Mutating an antibody Fv against the lectin domain of polypeptide N-acetylgalactosaminyltransferase 10

A loop tryptophan, with an arginine beside it, marked the site on the ricin B-type lectin domain of human polypeptide N-acetylgalactosaminyltransferase 10. Every structure and binding effect described here was computed, and none was measured at the bench.

Target sequence: AAWGEIRNVGTGLCADTKHGALGSPLRLEGCVRGRGEAAWNNMQVFTFTWREDIRPGDPQHTKKFCFDAISHTSPVTLYDCHSMKGNQLWKYRKDKTLYHPVSGSCMDCSESDHRIFMNTCNPSSLTQQWLFE

Starting Fv: VH: QVQLVQSGAEVKKPGSSVKVSCKASGGNFRGMSIHWVRQAPGQGLEWMGIIIPAHGIAYYNQRFKGRVTITADESTSTAYMELSSLRSEDTAVYYCARMALDYYYDEDSNVWGQGTLVTVSS VL: DIVMTQTPLSLSVTPGQPASISCRSSQSLLSSDGDSLLHWYLQKPGQSPQLLIYEASNRFSGVPDRFSGSGSGTDFTLKISRVEAEDVGVYYCMQSLETPPTFGQGTKLEIK

Co-folded model of the target and the binder:
Amino acid sequence: AAWGEIRNVGTGLCADTKHGALGSPLRLEGCVRGRGEAAWNNMQVFTFTWREDIRPGDPQHTKKFCFDAISHTSPVTLYDCHSMKGNQLWKYRKDKTLYHPVSGSCMDCSESDHRIFMNTCNPSSLTQQWLFE
Amino acid sequence: QVQLVQSGAEVKKPGSSVKVSCKASGGNFRGMSIHWVRQAPGQGLEWMGIIIPAHGIAYYNQRFKGRVTITADESTSTAYMELSSLRSEDTAVYYCARMALDYYYDEDSNVWGQGTLVTVSS
Amino acid sequence: DIVMTQTPLSLSVTPGQPASISCRSSQSLLSSDGDSLLHWYLQKPGQSPQLLIYEASNRFSGVPDRFSGSGSGTDFTLKISRVEAEDVGVYYCMQSLETPPTFGQGTKLEIK
Repeated sequence: AAWGEIRNVGTGLCADTKHGALGSPLRLEGCVRGRGEAAWNNMQVFTFTWREDIRPGDPQHTKKFCFDAISHTSPVTLYDCHSMKGNQLWKYRKDKTLYHPVSGSCMDCSESDHRIFMNTCNPSSLTQQWLFE
Repeated sequence: QVQLVQSGAEVKKPGSSVKVSCKASGGNFRGMSIHWVRQAPGQGLEWMGIIIPAHGIAYYNQRFKGRVTITADESTSTAYMELSSLRSEDTAVYYCARMALDYYYDEDSNVWGQGTLVTVSS
Repeated sequence: DIVMTQTPLSLSVTPGQPASISCRSSQSLLSSDGDSLLHWYLQKPGQSPQLLIYEASNRFSGVPDRFSGSGSGTDFTLKISRVEAEDVGVYYCMQSLETPPTFGQGTKLEIK
């Protein structure tokens, strides 16, 4: 399984839980790796599991929350992992997109308002390209 | 602590339907996963489906062929399982449960309701 | 669906003696990350099922150390080193590798 930070190519910013409660949207924030190991471990480390869902934490200490997208334009939100694929199934494609098959959309972001959201897939868009390291 | 309390026992005729309730307390209901599992007399356990209330989307065991509907009402923190076109072989105890399927196995993710006996007889 | 087969279906054990229950799956329960997605539950008389062992060998919180699980792939075993009166009930294995999660038929443990 791949794990580490999820860094956006277009913005240089990272996906971040922001210590959010269950049901809170994922945010786009400055990457903290190399500046604050505890913050990185607690907010910006994610695992692509063998079920093809994405969970906060490293492979040995994942949380029971999963990236979840309800529609082709929704935020990406953290909910209990249900292990049934569907809204929690992701494909990390060779074009660096995080593709969501049930909605047919890709993870995108906006630096100006710190949002991470689903949008029509455009592999040429740098804001839809993510590095999983 | 999360607790799950179910509605009382029911006696039904074949061809009718039953709706069992499962009231949750002690947690964040809208983001919880709630499973339904049944147990026929003298038989093993059979998984029926799961819902996360905030979704409004349930996932089902296909063996029930659309006879089961799982829903949730956030205003009352209550999940429901409705089984239609009842047959005598649907006689069982129906449980709602929080069940961890992988990774994090904590006490709040391993909680079962007390069970609801549904008897289907002519 | 993955079929789970338990043996024996019934056990009578003298208090203080060991007990062993086997569970076999119709296909490997090993994930690509090496986790065995096999769990054990106990249903005591008149109660709901409760988790005993998760991922083949890990005791759930509060479970006495006389309970242990082992195995991998398709063959798994639950052992009780010294059976006590409170251990009576029906033991189920359950797989969570694939949907739907499926249970074995159960093994009823009784005291002689």

Binder residues carry H: for the heavy chain or L: for the light chain, and target residues have no prefix. Numbering is sequential along each chain.

In the starting model, the light chain gathered around W50, while H:D102 in CDR-H3 formed salt bridges with R51 and R55. H:S33 and H:R98 held the strand residue D80, and CDR-H2 lay across Y79, H82 and M84. Each trial was compared with its parent, the best design up to that point.

Trial 1 combined H:Y104Q and H:S109W, which made for a better predicted binder. In CDR-H3, the tyrosine had rested against K64 and the serine had hydrogen-bonded to it. Afterwards the tryptophan lay against that lysine and the glutamine against T62, while H:Y103 lost contact with T49. An indole can cover the aliphatic part of a lysine, but neither mutation could be credited separately. Both were carried forward.

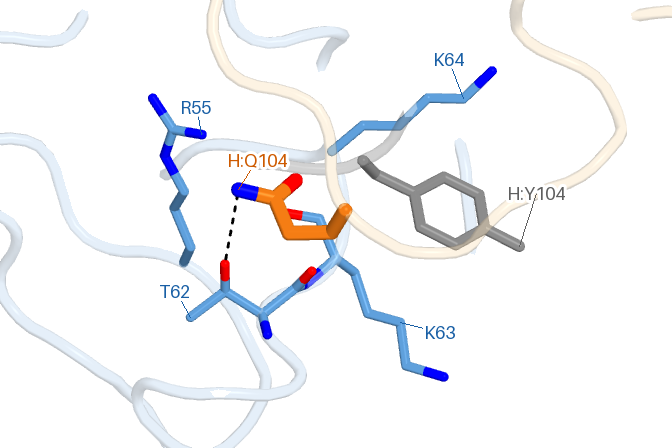
H:Y104Q is shown with the old side chain in gray, the new one in orange, and target residues R55, T62, K63 and K64 in blue. The close-ups each come from a single predicted structure, whose polar contacts are dashed; the description keeps to bonds found in a majority of the models.

In trial 2, the variant with H:A54V, H:Y103G and H:W109S was predicted to engage the target more strongly than the parent did. The valine in CDR-H2 kept the alanine's contact with Y79, and the restored serine still met K64. H:Y103 had held no lasting contact, and the glycine only grazed R55 and T62. Next door, however, H:Q104 gained a backbone-to-backbone hydrogen bond with T62 and contact with K63, although CDR-H3 let go of S83. Glycine may have allowed the loop to settle differently, but its effect was not isolated. This variant became the parent.

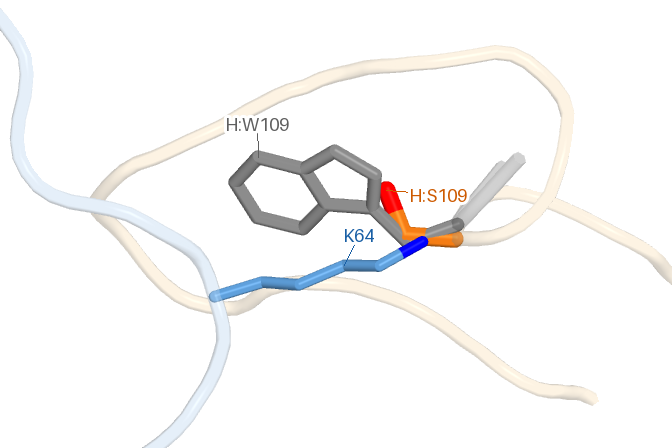
H:W109S is shown with target residue K64.

In trial 3, introducing H:S33N and H:Q104S sharply lowered predicted binding. H:S33 in CDR-H1 had hydrogen-bonded to D80 through both backbone and side chain, and H:Q104 had run along T62, K63 and K64. The variant could not be placed reliably on the target, so its contacts were unreadable. Asparagine may have been too large for the close fit at D80, though either mutation could have been responsible. Neither was kept.

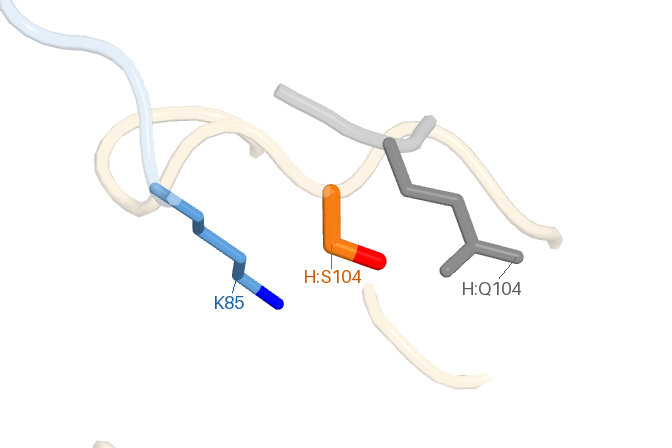
H:Q104S is shown with target residue K85, with the old binder laid onto the new pose.

Trial 4 brought together H:M32D, H:V54S and H:Q104Y, a set that was very harmful to computed binding. In the parent, the methionine had skimmed L22 and D80, the valine had leaned on Y79, and the glutamine's backbone had bonded to T62. No trustworthy binding geometry emerged for the variant. A new negative charge near D80 and less nonpolar surface against Y79 were both plausible causes. The parent stayed.

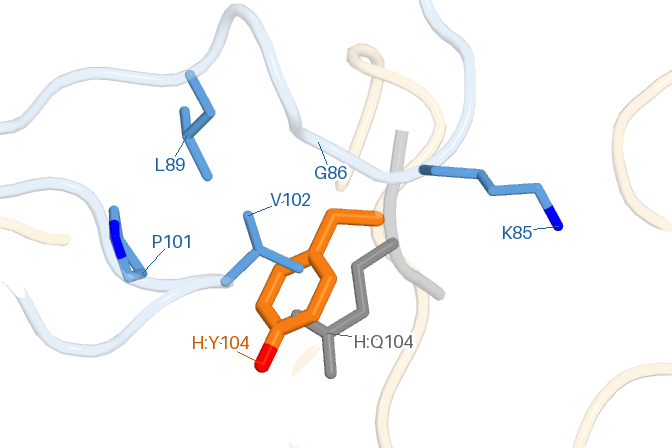
H:Q104Y is shown with target residues K85, G86, L89, P101 and V102, with the old binder laid onto the new pose.

Trial 5, with H:M99F, H:G103Y and H:Q104F in CDR-H3, probably made for a worse predicted binder. Neither residue at H:99 held a stable contact. The new tyrosine reached K64 and hydrogen-bonded to the C81 backbone, but H:F104 gave up the glutamine's contacts from T62 to K64. Hydrogen bonds appeared elsewhere, while L:D33 lost its bond to the W50 backbone. This mixed exchange offered no clear explanation, and the mutations were dropped.

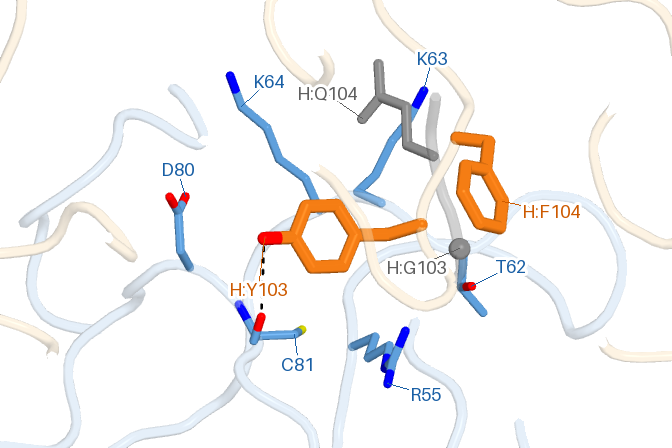
H:G103Y and H:Q104F are shown with target residues R55, T62, K63, K64, D80 and C81.

In trial 6, the variant with L:S32D, L:D33Y and L:L97Y engaged the target less strongly than the parent in the prediction. All three new side chains touched W50. In CDR-L1, L:Y33 spread onto T47 and P59 and bonded to the backbone of F48 instead of W50, while L:Y97 in CDR-L3 kept the backbone bond to R51. Meanwhile, H:D102 lost its packing against R51 and H:D106 its salt bridge with K64. Added bulk around W50 may have shifted the heavy chain's fit. The variant was set aside.

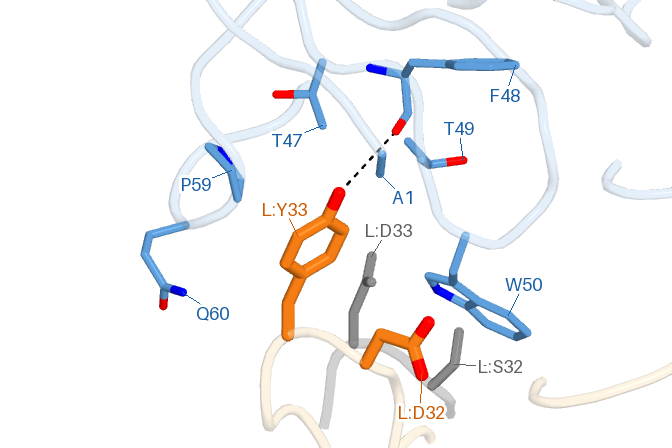
L:D33Y and L:S32D are shown with target residues including T47, F48, W50 and P59.

In trial 7, introducing H:D102Q and H:S109Y left predicted binding about the same. The glutamine gave up the aspartate's salt bridges to R51 and R55, but hydrogen-bonded to both and reached W50. The tyrosine added hydrogen bonds to D80 and the K64 backbone, and H:Q104 lost its bond to T62. The new neutral contacts may have offset the lost charge pairing. The parent was retained.

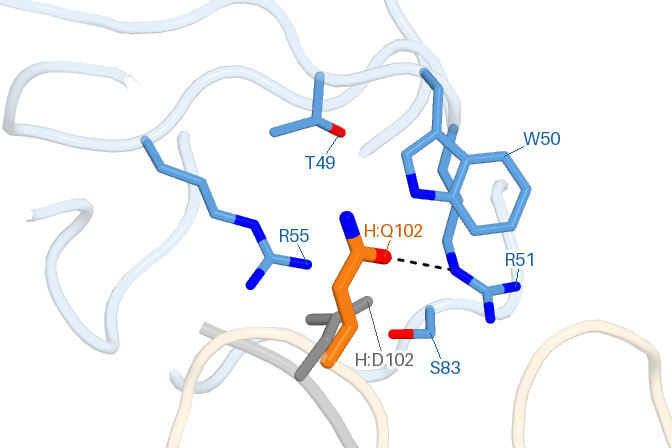
H:D102Q is shown with target residues T49, W50, R51, R55 and S83.

Trial 8 tested H:M32D alone, and it was severely harmful to predicted binding. This CDR-H1 methionine had only brushed L22 and D80, yet the aspartate variant had no dependable placement on the target. The carboxylate may have been repelled by D80, or the methionine may have supported the loop that presented H:S33. The mutation was enough by itself to produce a loss like that of trial 4, and it was discarded.

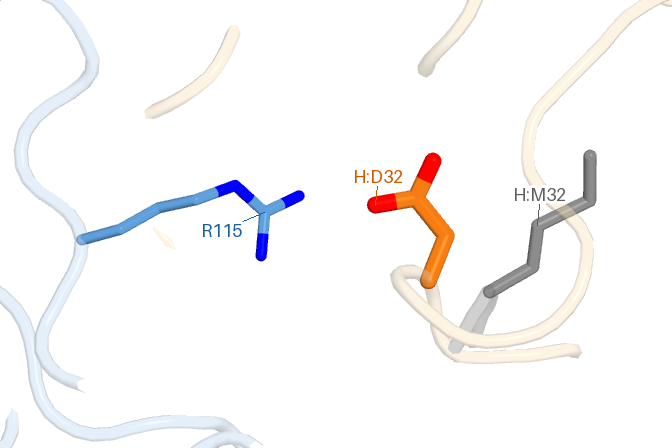
H:M32D is shown with target residue R115, with the old binder laid onto the new pose.

In trial 9, H:N28Y made for a slightly better predicted binder. The CDR-H1 asparagine had touched L22 and hydrogen-bonded to its backbone. The tyrosine lost that bond but lay across both L22 and G23. A broad ring seemed to suit the leucine and the open backbone of the glycine a little better than a small amide did. The mutation was carried forward.

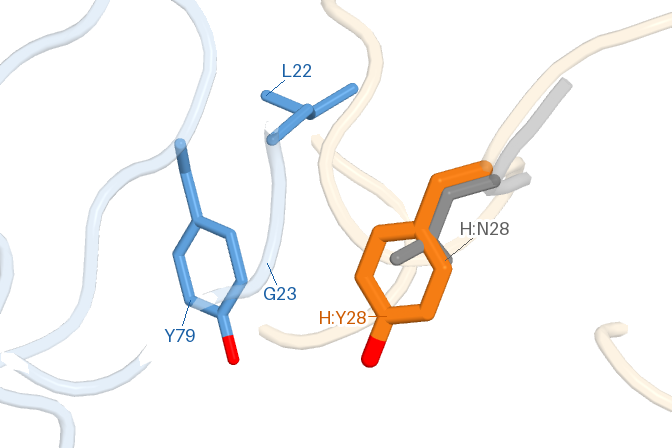
H:N28Y is shown with target residues L22, G23 and Y79.

In trial 10, the variant with H:I52N, H:R98M and H:D102Y was computed to engage the target far less strongly than the parent. The isoleucine had fitted against D80 and H82, whereas the asparagine made only glancing contacts. The methionine lost the arginine's salt bridge to D80 and found no lasting partner. The tyrosine covered T49, W50, R51 and R55 but could not pair with the arginines' charges. Removing salt bridges in both regions while loosening the packing at D80 likely cost too much, though the shares could not be separated. None was kept.

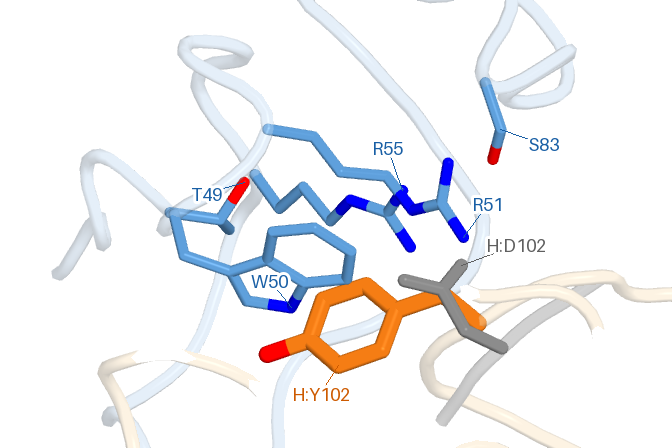
H:D102Y is shown with target residues T49, W50, R51, R55 and S83.

In trial 11, introducing L:D33W left modelled binding essentially intact. The aspartate had touched W50 and bonded to its backbone. The tryptophan lost that bond and spread over A1, T47, F48, T49, W50 and P59. The wider footprint perhaps only repaid the lost polar contact. It also suggested that bulk at L:33 alone did not explain trial 6. The aspartate stayed.

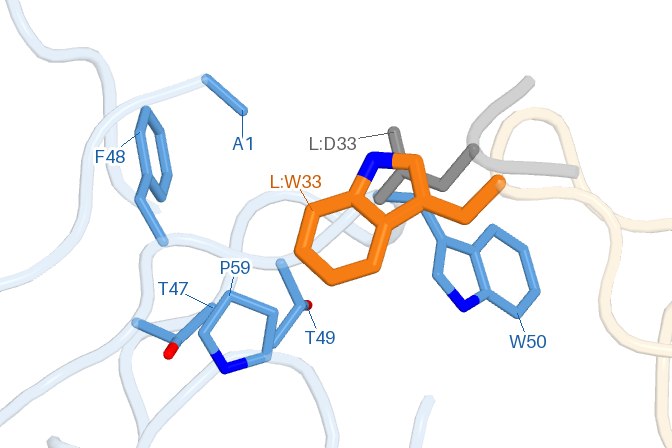
L:D33W is shown with target residues A1, T47, F48, T49, W50 and P59.

Trial 12 tested H:I50Y, which was largely inconsequential for predicted binding. The CDR-H2 tyrosine kept the isoleucine's contacts with H82 and M84 and added a hydrogen bond to H82. Other hydrogen bonds formed too, but H:S33 lost its side-chain bond to D80 and H:D102 its salt bridge with R55. Gains and losses appeared to cancel, and the mutation was not adopted.

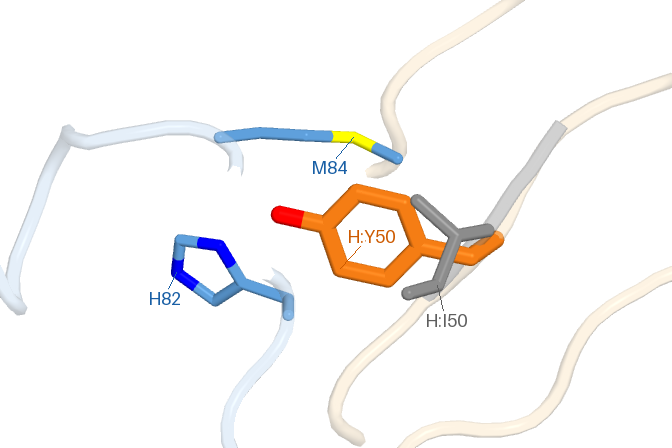
H:I50Y is shown with target residues H82 and M84.

Trial 13 combined H:V54A, H:Q104Y and L:D33E, which made for a roughly unchanged binder by prediction. Alanine met Y79 as valine had, and glutamate reproduced the aspartate's hold on W50. H:Q104 only grazed K64 in this parent, whereas the tyrosine formed a backbone bond with T62. The conservative swaps preserved their contacts, and the added bond brought no evident net gain. The parent was kept.

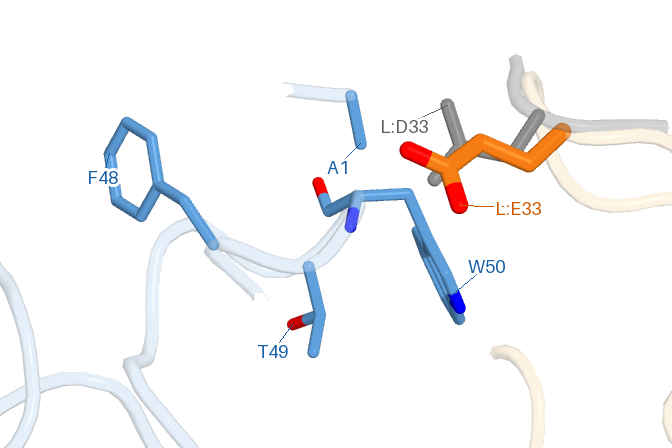
L:D33E is shown with target residues A1, F48, T49 and W50.

In trial 14, the variant with H:Q104Y alone was predicted to engage the target about as strongly as the parent. In place of a light touch on K64, the tyrosine lay against T62 and K63 and paired its backbone with that of T62, while H:I52 lost contact with D80. In this background the position accepted either residue, and the glutamine remained.

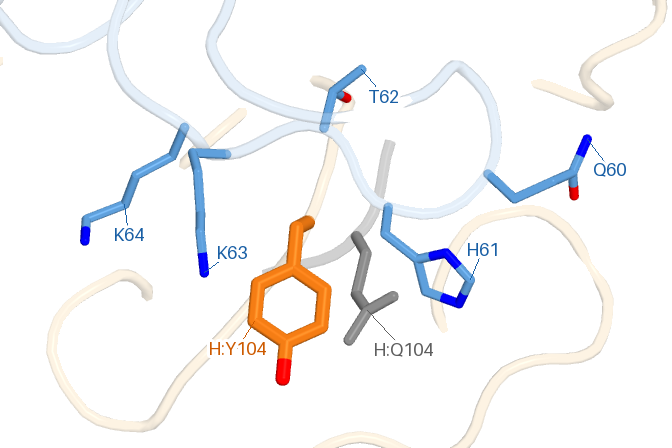
H:Q104Y is shown with target residues Q60, H61, T62, K63 and K64.

The best design was the one from trial 9, which differed from the start by H:N28Y, H:A54V, H:Y103G and H:Y104Q. It was predicted to bind far better than the starting Fv, and its interface was modelled with confidence.

Final Fv: VH: QVQLVQSGAEVKKPGSSVKVSCKASGGYFRGMSIHWVRQAPGQGLEWMGIIIPVHGIAYYNQRFKGRVTITADESTSTAYMELSSLRSEDTAVYYCARMALDGQYDEDSNVWGQGTLVTVSS VL: DIVMTQTPLSLSVTPGQPASISCRSSQSLLSSDGDSLLHWYLQKPGQSPQLLIYEASNRFSGVPDRFSGSGSGTDFTLKISRVEAEDVGVYYCMQSLETPPTFGQGTKLEIK

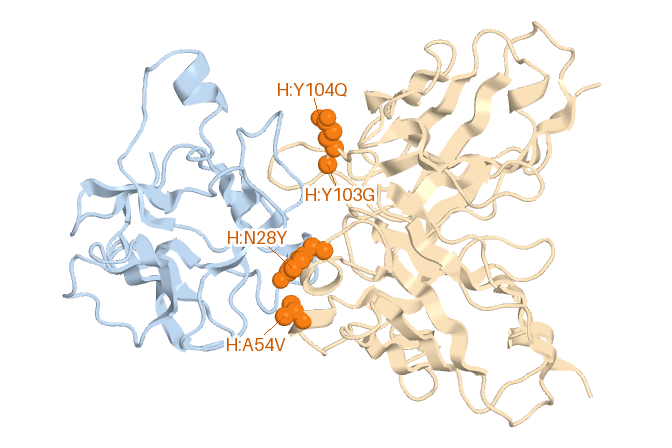
The final complex is shown with the target in pale blue, the binder in pale orange, and the side chains that differ from the start as orange spheres.

The predictions favored a binder that held D80 with the H:G31 backbone, a small hydroxyl at H:33, a nonpolar side chain at H:52 and a positive charge at H:98. An acid at H:102 matched R51 and R55, although glutamine was tolerated alongside H:S109Y. Nonpolar and aromatic residues at H:47, H:50 and H:59 covered the patch formed by H82 and M84, a small nonpolar residue at H:54 met Y79, and H:H55 bonded to D68. L:S31, L:D33, L:L37 and L:L97 surrounded W50, and tyrosine at H:28 gave a slight advantage against L22 and G23.

The predictions most clearly disfavored aspartate at H:32. They also went against the combinations that replaced H:S33, stripped the salt bridges at H:98 and H:102 together, or rebuilt several residues around W50 at once. Larger aromatics at L:33, H:50 and H:104 were tolerated singly, but their extra contacts did not improve expected binding.